Our target is the DUF3996 domain-containing protein from Borrelia.

Target sequence: MLNKKLLFILFFLEVLVYYEHIFSKEILENNSTKTTIEAPFSLNSREKFGFGFFFPFPTGIEFSVKTFDIGIGIIHTSITNLFSKEFMFYTHAHYIFSDLHIVNTFFFFMGVGLFLEIGKITEIYEQRSYSGISYKIGLSIPFGLKYKILSDNFEINIKTAPSLFIGQTPNKQFIFPIRGDLSVGIKGWIKN

Starting minibinder: GGFFYDYDLSEEEAEFMYRAWRRFLRRLRYLARGNPEIVAALSIAIDVLDVLYDVYRRRRRRRR

This is the structural model for those sequences.
Amino acid sequence: MLNKKLLFILFFLEVLVYYEHIFSKEILENNSTKTTIEAPFSLNSREKFGFGFFFPFPTGIEFSVKTFDIGIGIIHTSITNLFSKEFMFYTHAHYIFSDLHIVNTFFFFMGVGLFLEIGKITEIYEQRSYSGISYKIGLSIPFGLKYKILSDNFEINIKTAPSLFIGQTPNKQFIFPIRGDLSVGIKGWIKN
Amino acid sequence: GGFFYDYDLSEEEAEFMYRAWRRFLRRLRYLARGNPEIVAALSIAIDVLDVLYDVYRRRRRRRR
Repeated sequence: MLNKKLLFILFFLEVLVYYEHIFSKEILENNSTKTTIEAPFSLNSREKFGFGFFFPFPTGIEFSVKTFDIGIGIIHTSITNLFSKEFMFYTHAHYIFSDLHIVNTFFFFMGVGLFLEIGKITEIYEQRSYSGISYKIGLSIPFGLKYKILSDNFEINIKTAPSLFIGQTPNKQFIFPIRGDLSVGIKGWIKN
Repeated sequence: GGFFYDYDLSEEEAEFMYRAWRRFLRRLRYLARGNPEIVAALSIAIDVLDVLYDVYRRRRRRRR
């Protein structure tokens, strides 16, 4: 039986390989000079300023300045705890280096970024409960899909940001885990 | 519940993931070599990854 950790590792690696393949293919096909095909590193779908909301994992608000997304919010310890009082303060800074046009106003985007979480949580380990301050700091690779409407002023998106991080849990272990999140968001953009 | 997507990695898995992510970021930096802003962002990301992994290795060694 395939465990969840292995599935996340394989899925993420496949996304990375597929992205490299698409970009490499566009470089090889750069002999076409008549019609400009947007490079994988084009940012045509991003305006100067954006503001949005994302949920549920994490939940918060996001400010966008050109290539940068700054998010502030909260994140629960699991999807089953979404309505619980136990959560961590969450913040991220993402640099979006790619918007690939797929079809109509759908885009695939990818970036790199950092995240920070801090909060008081309860962890169960070997049938014992540990409560205390937890923090995480790590490197993320955010990617997802977005759909733009209302003359490209409004966006609906779905984003995940697999991460490698260090941190401390209530039992005071320092770890380097793989982590994923998943959010759906809406964002308004201000045109020039 | 608990952390649904937080999976601790063995030393072997951590090294594998570190090297895989580092290779990916370096390859992407090479592919983006015509764009100084993207190169800078990817260089910073690689540096952060290296620092995080070094901190992890030092702390893992102390726990022995």

Every structure and effect here is a computed prediction, not a laboratory measurement.

We begin with Trp21Asn/Leu25Met/Glu37Gln in the binder, which is predicted to bind far more weakly than the start. Trp21, in the first helix, originally lies against target Phe12, Leu139, Ile141 and Pro162 through Leu164. A small, polar asparagine would cover that greasy surface poorly, but the variant cannot be placed reliably, and three simultaneous changes leave the cause open. The start remains our working design.

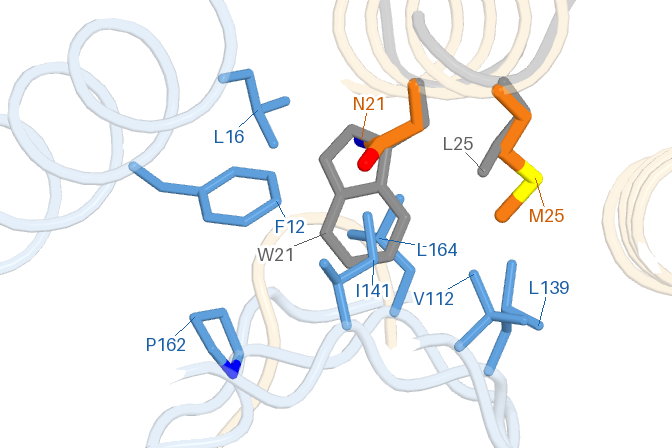
Trp21Asn/Leu25Met overlaid on the starting pose near target Phe12, Leu139 and Ile141, with old side chains gray, new ones orange and target residues blue. In every panel, a dashed line is a polar contact in that particular model; the description keeps to bonds found in a majority of the models.

Next comes Leu9Tyr/Phe24Tyr/Ala32Phe, predicted to be neutral. In the binder's opening loop, Tyr9 adds target Leu6 and Ile178. Along the first helix, Tyr24 keeps target Ile141 but trades its other partners for Val17, and Phe32 meets target Phe97 instead of Phe41. The binder shifts and its Tyr7 loses a backbone hydrogen bond, so gains may offset losses. We keep none of these.

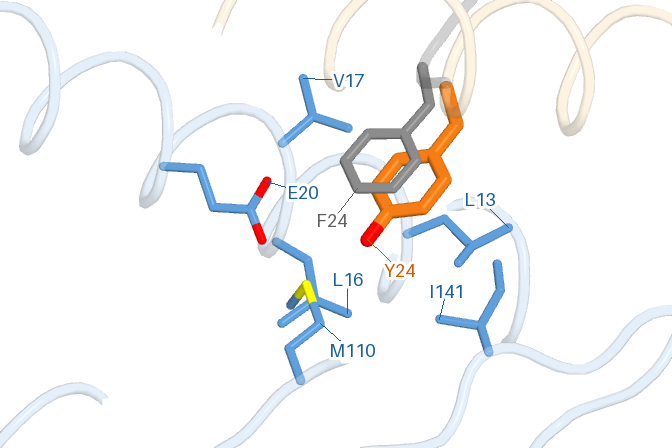
Phe24Tyr beside target Leu16, Val17, Glu20 and Ile141.

Ala14Val/Leu49His/Tyr56Val is expected to reduce affinity sharply. In the working design, Ala14 and Tyr56 approach target Phe176 from different helices, while Leu49 meets target Leu139. The variant has no dependable placement. Crowding at 14, polarity at 49 or the missing ring at 56 could each contribute.

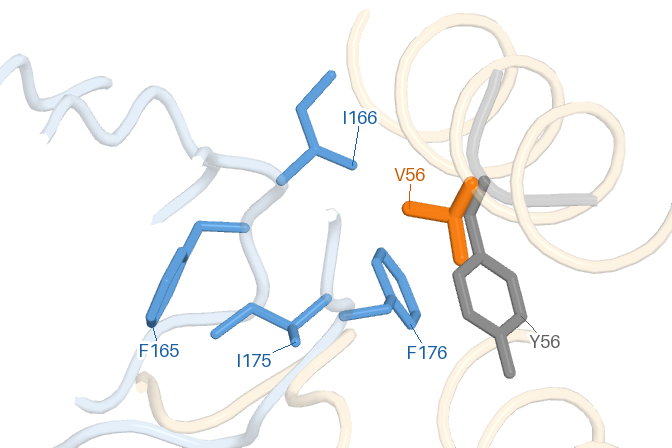
Tyr56Val overlaid on the earlier pose near target Ile175 and Phe176.

Now a single substitution, Leu52Met, which is predicted to diminish binding greatly. Leu52, in the binder's second helix, rests on target Gly138 and Ile166. Methionine is also hydrophobic, so perhaps leucine's branched shape matters against the backbone that glycine leaves exposed. Without a trustworthy complex, that remains an inference.

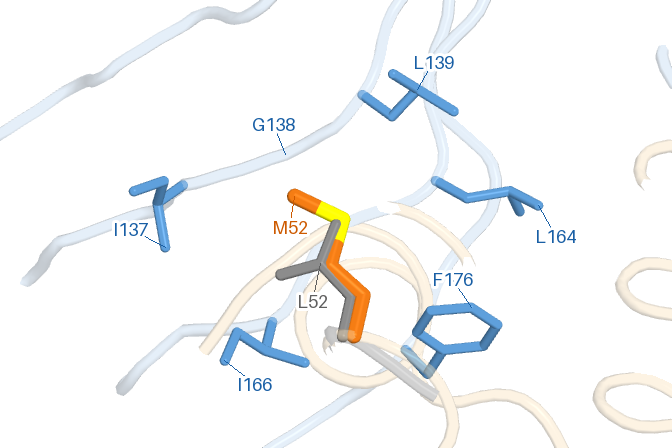
Leu52Met overlaid on the earlier pose beside target Gly138 and Ile166.

With Ala45Lys, the design is predicted to bind far worse. Ala45 sits where the second helix meets target Val112. The variant's placement is unresolved, but a long, charged side chain probably finds neither room nor a polar partner there.

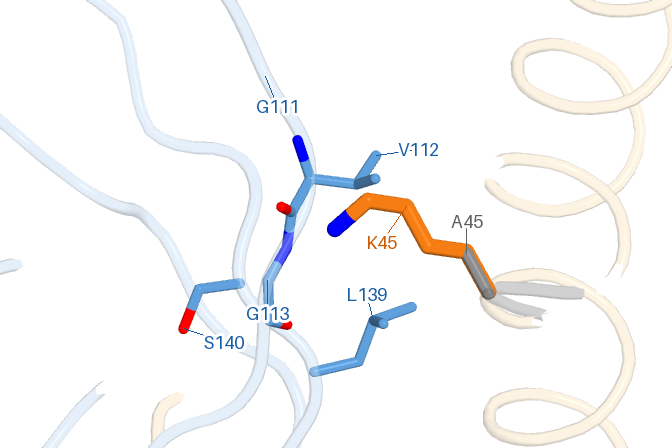
Ala45Lys overlaid on the earlier pose near target Val112 and Leu139.

Met17Ala, in the first helix, is predicted to boost binding. Methionine touches target Ile9, whereas alanine meets target Leu164. Elsewhere, binder Phe4 gains target Asp181 and Leu182, and binder Val55 gains target Phe174, although Trp21 lets go of target Leu139. The smaller side chain may allow the binder to settle more comfortably. This becomes our working design.

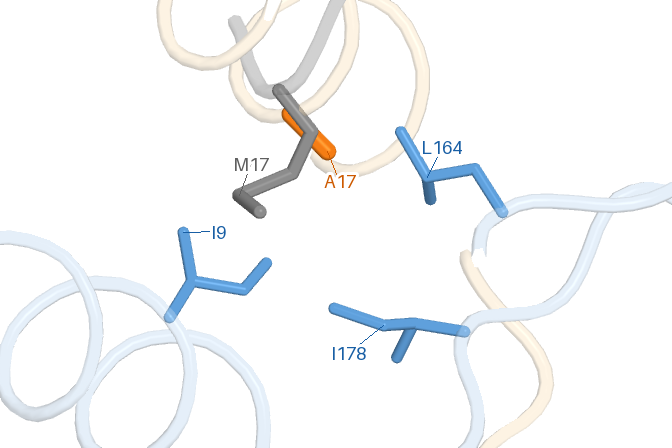
Met17Ala among target Ile9, Leu164 and Ile178.

On that background, Leu25Glu/Leu52Ser/Val55Leu is predicted to be strongly deleterious. Binder Leu25 only grazes the target, while Leu52 and Val55 share target Ile166. No convincing complex emerges. Placing a charge near hydrophobic residues and shrinking Leu52 both look costly, though we cannot separate the three effects.

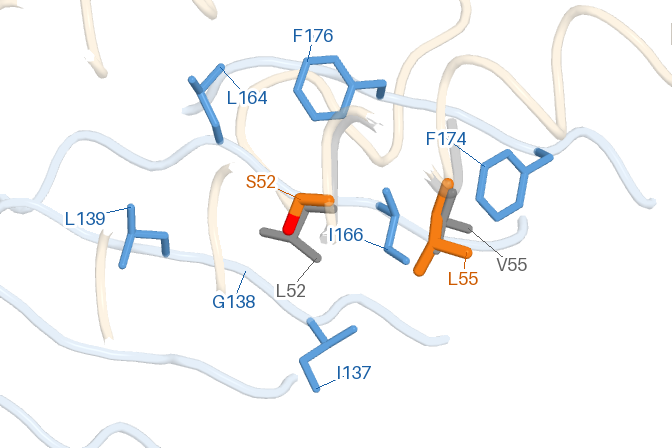
Leu52Ser/Val55Leu overlaid on the earlier pose near target Gly138, Ile166 and Phe174.

What about Ala17Arg? It is expected to reduce affinity severely, and the binder's position becomes uncertain. Alanine's partner, target Leu164, offers nothing to a charge. Since the fairly long methionine is accommodated here, arginine's charge probably adds to any problem of size. Alanine stays.

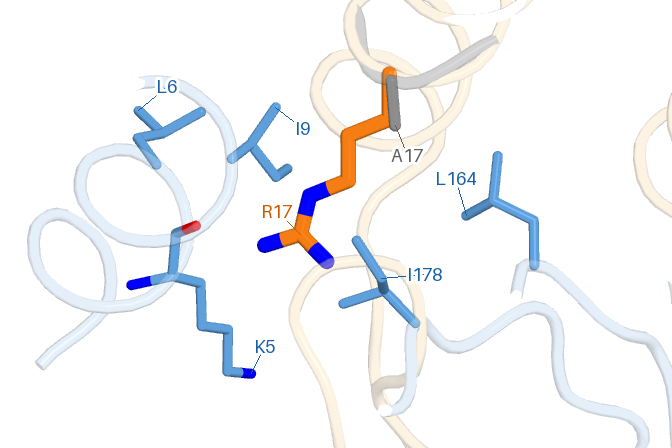
Ala17Arg overlaid on the earlier pose near target Lys5, Ile9 and Leu164.

Glu37Met, near the beginning of the second helix, leaves predicted binding about the same. Glutamate leans on target Tyr95, which methionine hardly reaches, so the added hydrophobicity apparently finds little use. A salt bridge appears between binder Asp8 and target Lys172, without net benefit, and we retain Glu37.

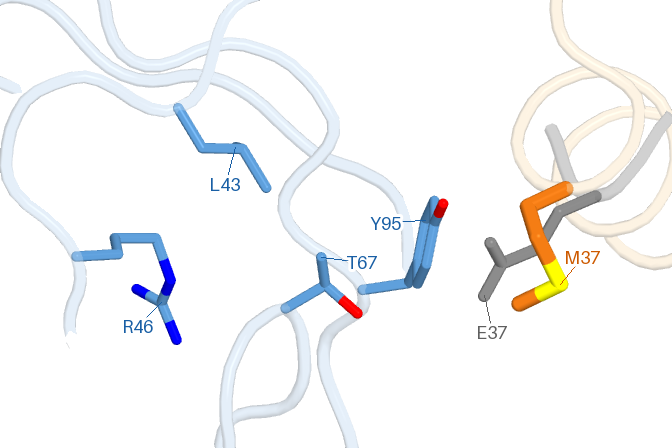
Glu37Met near target Arg46 and Tyr95.

Leu25Ser is predicted to bind much more weakly. Leucine only brushes target Val112, Leu139 and Ile141, and serine makes no consistent contact, so direct contacts explain little. Yet the binder shifts, with Phe4 losing target Asp181 and Val55 losing target Phe174. Leu25 may support the packing of the binder's own helices.

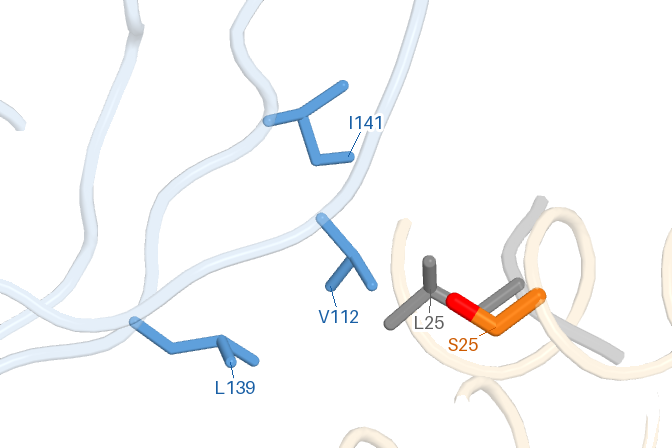
Leu25Ser facing target Val112, Leu139 and Ile141.

Taken alone, Glu37Gln is predicted to be neutral and is not carried forward. Glutamine mostly withdraws from target Tyr95, while binder Ile38 picks up that ring. The charge at 37 seems dispensable, which points to the other two substitutions as the likelier trouble in our first variant.

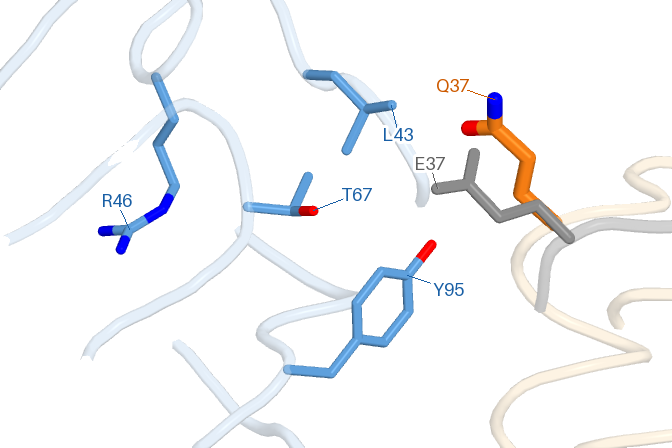
Glu37Gln near target Arg46 and Tyr95.

Tyr7His/Leu52Pro/Val55Arg is predicted to diminish binding drastically. In the working design, Tyr7 touches target Lys5 and pairs its backbone with target Ile178. Histidine could preserve that pairing, but proline tends to break helices, and arginine brings charge toward target Ile166 and Phe174. With no credible complex, these are only suspects.

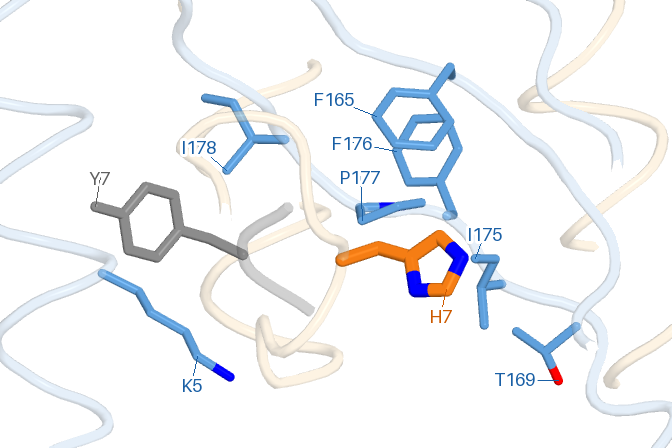
Tyr7His overlaid on the earlier pose near target Lys5 and Ile178.

For Glu13Gln/Ala17Met/Trp21Phe, expected affinity is essentially unchanged. Gln13 hydrogen-bonds to target Lys5, which glutamate simply touches, and Met17 adds target Ile9 and Phe12. Phe21 keeps tryptophan's partners and adds target Ile178, suggesting that a smaller aromatic ring can serve. The extra contacts bring no overall gain, so the working design stands.

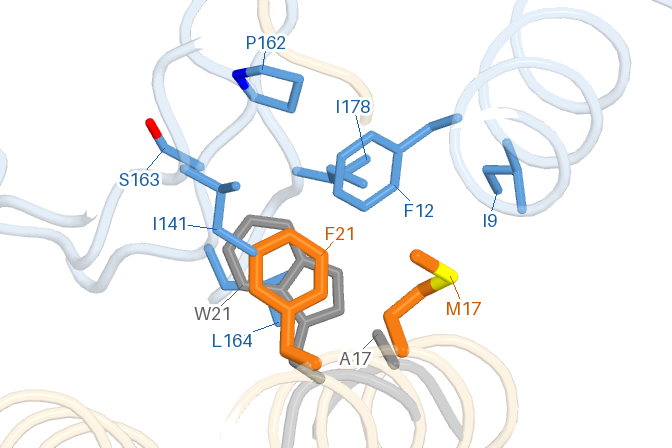
Trp21Phe/Ala17Met among target Ile9, Phe12, Pro162 and Leu164.

Glu13Tyr/Phe24Val/Tyr53Met is predicted to bind much worse. Beforehand, Glu13 meets target Lys5, Phe24 covers target Leu16 and Ile141, and Tyr53 lies against target Phe176. Removing those two rings plausibly leaves hydrophobic surface uncovered, but the new contacts cannot be assigned, and Tyr13 may also contribute.

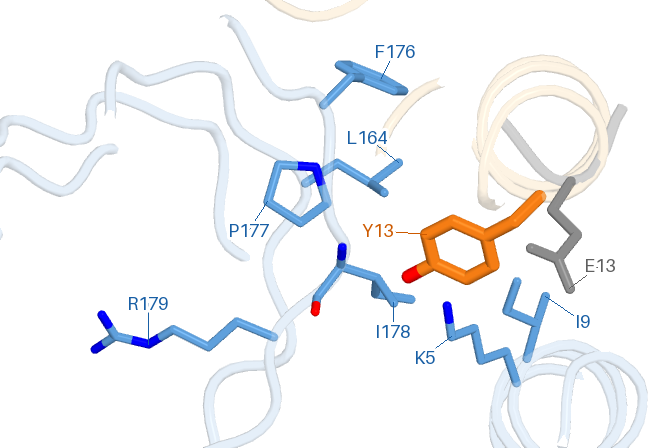
Glu13Tyr overlaid on the earlier pose near target Lys5 and Ile9.

Asp8Val/Phe16Ile/Leu31Arg is expected to enhance affinity. In the opening loop, Val8 exchanges a backbone hydrogen bond to target Lys5 for packing against target Ile175, and neighbouring Leu9 gains a backbone pairing with target Phe176. In the first helix, Ile16 gives up target Ile9 and Leu13, while Arg31 keeps target Phe41 but loses Phe23. Valine favors extended backbones and may help the loop lie along the target's strand, though no substitution is isolated here. All three enter the working design.

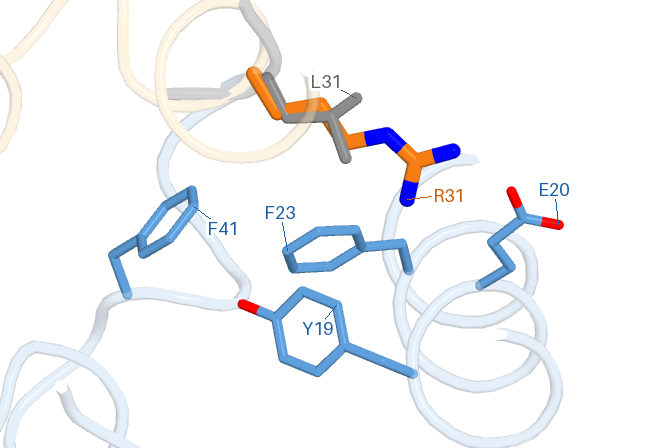
Leu31Arg near target Glu20, Phe23 and Phe41.

Trp21Phe by itself is predicted to bind about equally well. Phenylalanine retains target Ile141, Pro162 through Leu164, and Ile178, exchanging Leu139 for Leu13. Either aromatic ring therefore seems adequate for this patch, and we stay with tryptophan.

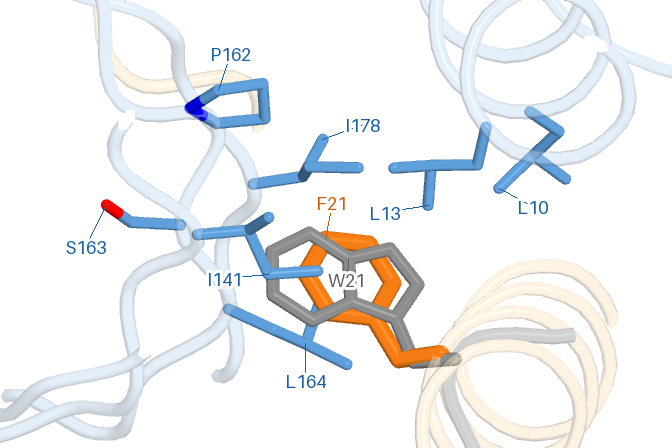
Trp21Phe among target Leu13, Ile141, Pro162 and Leu164.

Tyr5Gly, in the opening loop, is predicted to be neutral. Tyrosine touches target Ser78 and hydrogen-bonds to Thr80, whereas glycine only skims the surface. Binder Phe4 gains a backbone hydrogen bond with target Ile79, which may compensate. The substitution is not adopted.

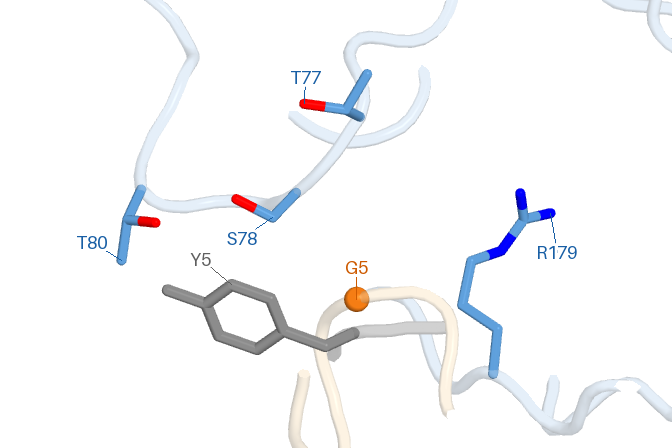
Tyr5Gly beside target Thr77, Ser78 and Thr80.

The best design overall carries Asp8Val/Phe16Ile/Met17Ala/Leu31Arg. Its complex is modelled with confidence, and it is predicted to bind far more tightly than the start.

Final sequence: GGFFYDYVLSEEEAEIAYRAWRRFLRRLRYRARGNPEIVAALSIAIDVLDVLYDVYRRRRRRRR

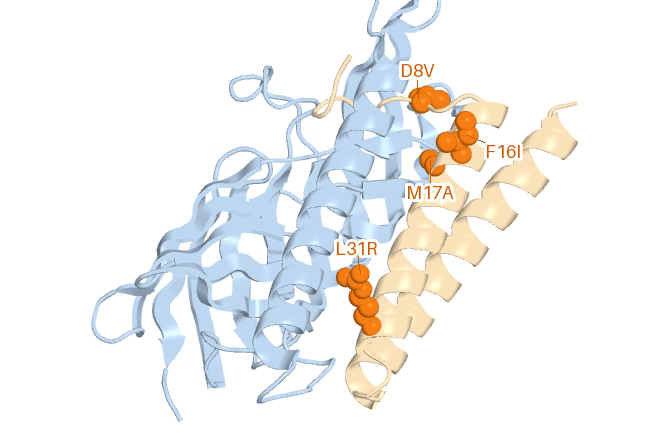
The final complex, with the target pale blue, the binder pale orange and side chains that differ from the start as orange spheres.

So what does this target want? The predictions favor two helices presenting a fitted hydrophobic face, plus a loop whose backbone, at binder positions 7 and 9, pairs with target Ile178 and Phe176. They favor an aromatic ring at binder position 21, over target Ile141 and Pro162 through Leu164, along with alanine at binder positions 17 and 45. Leucine is preferred at 52, where even methionine is costly, and at 25, despite its scant contact. Binder Val8, Ile16 and Arg31 are supported only as a set. Combined substitutions likewise suggest, without isolating them, keeping binder Phe24, Leu49 and the tyrosines at 53 and 56 that meet target Phe176.

Binder positions 5 and 37 appear forgiving. What the predictions advise against is long, charged side chains at 17 or 45, and small polar replacements for the hydrophobic residues of the helical face.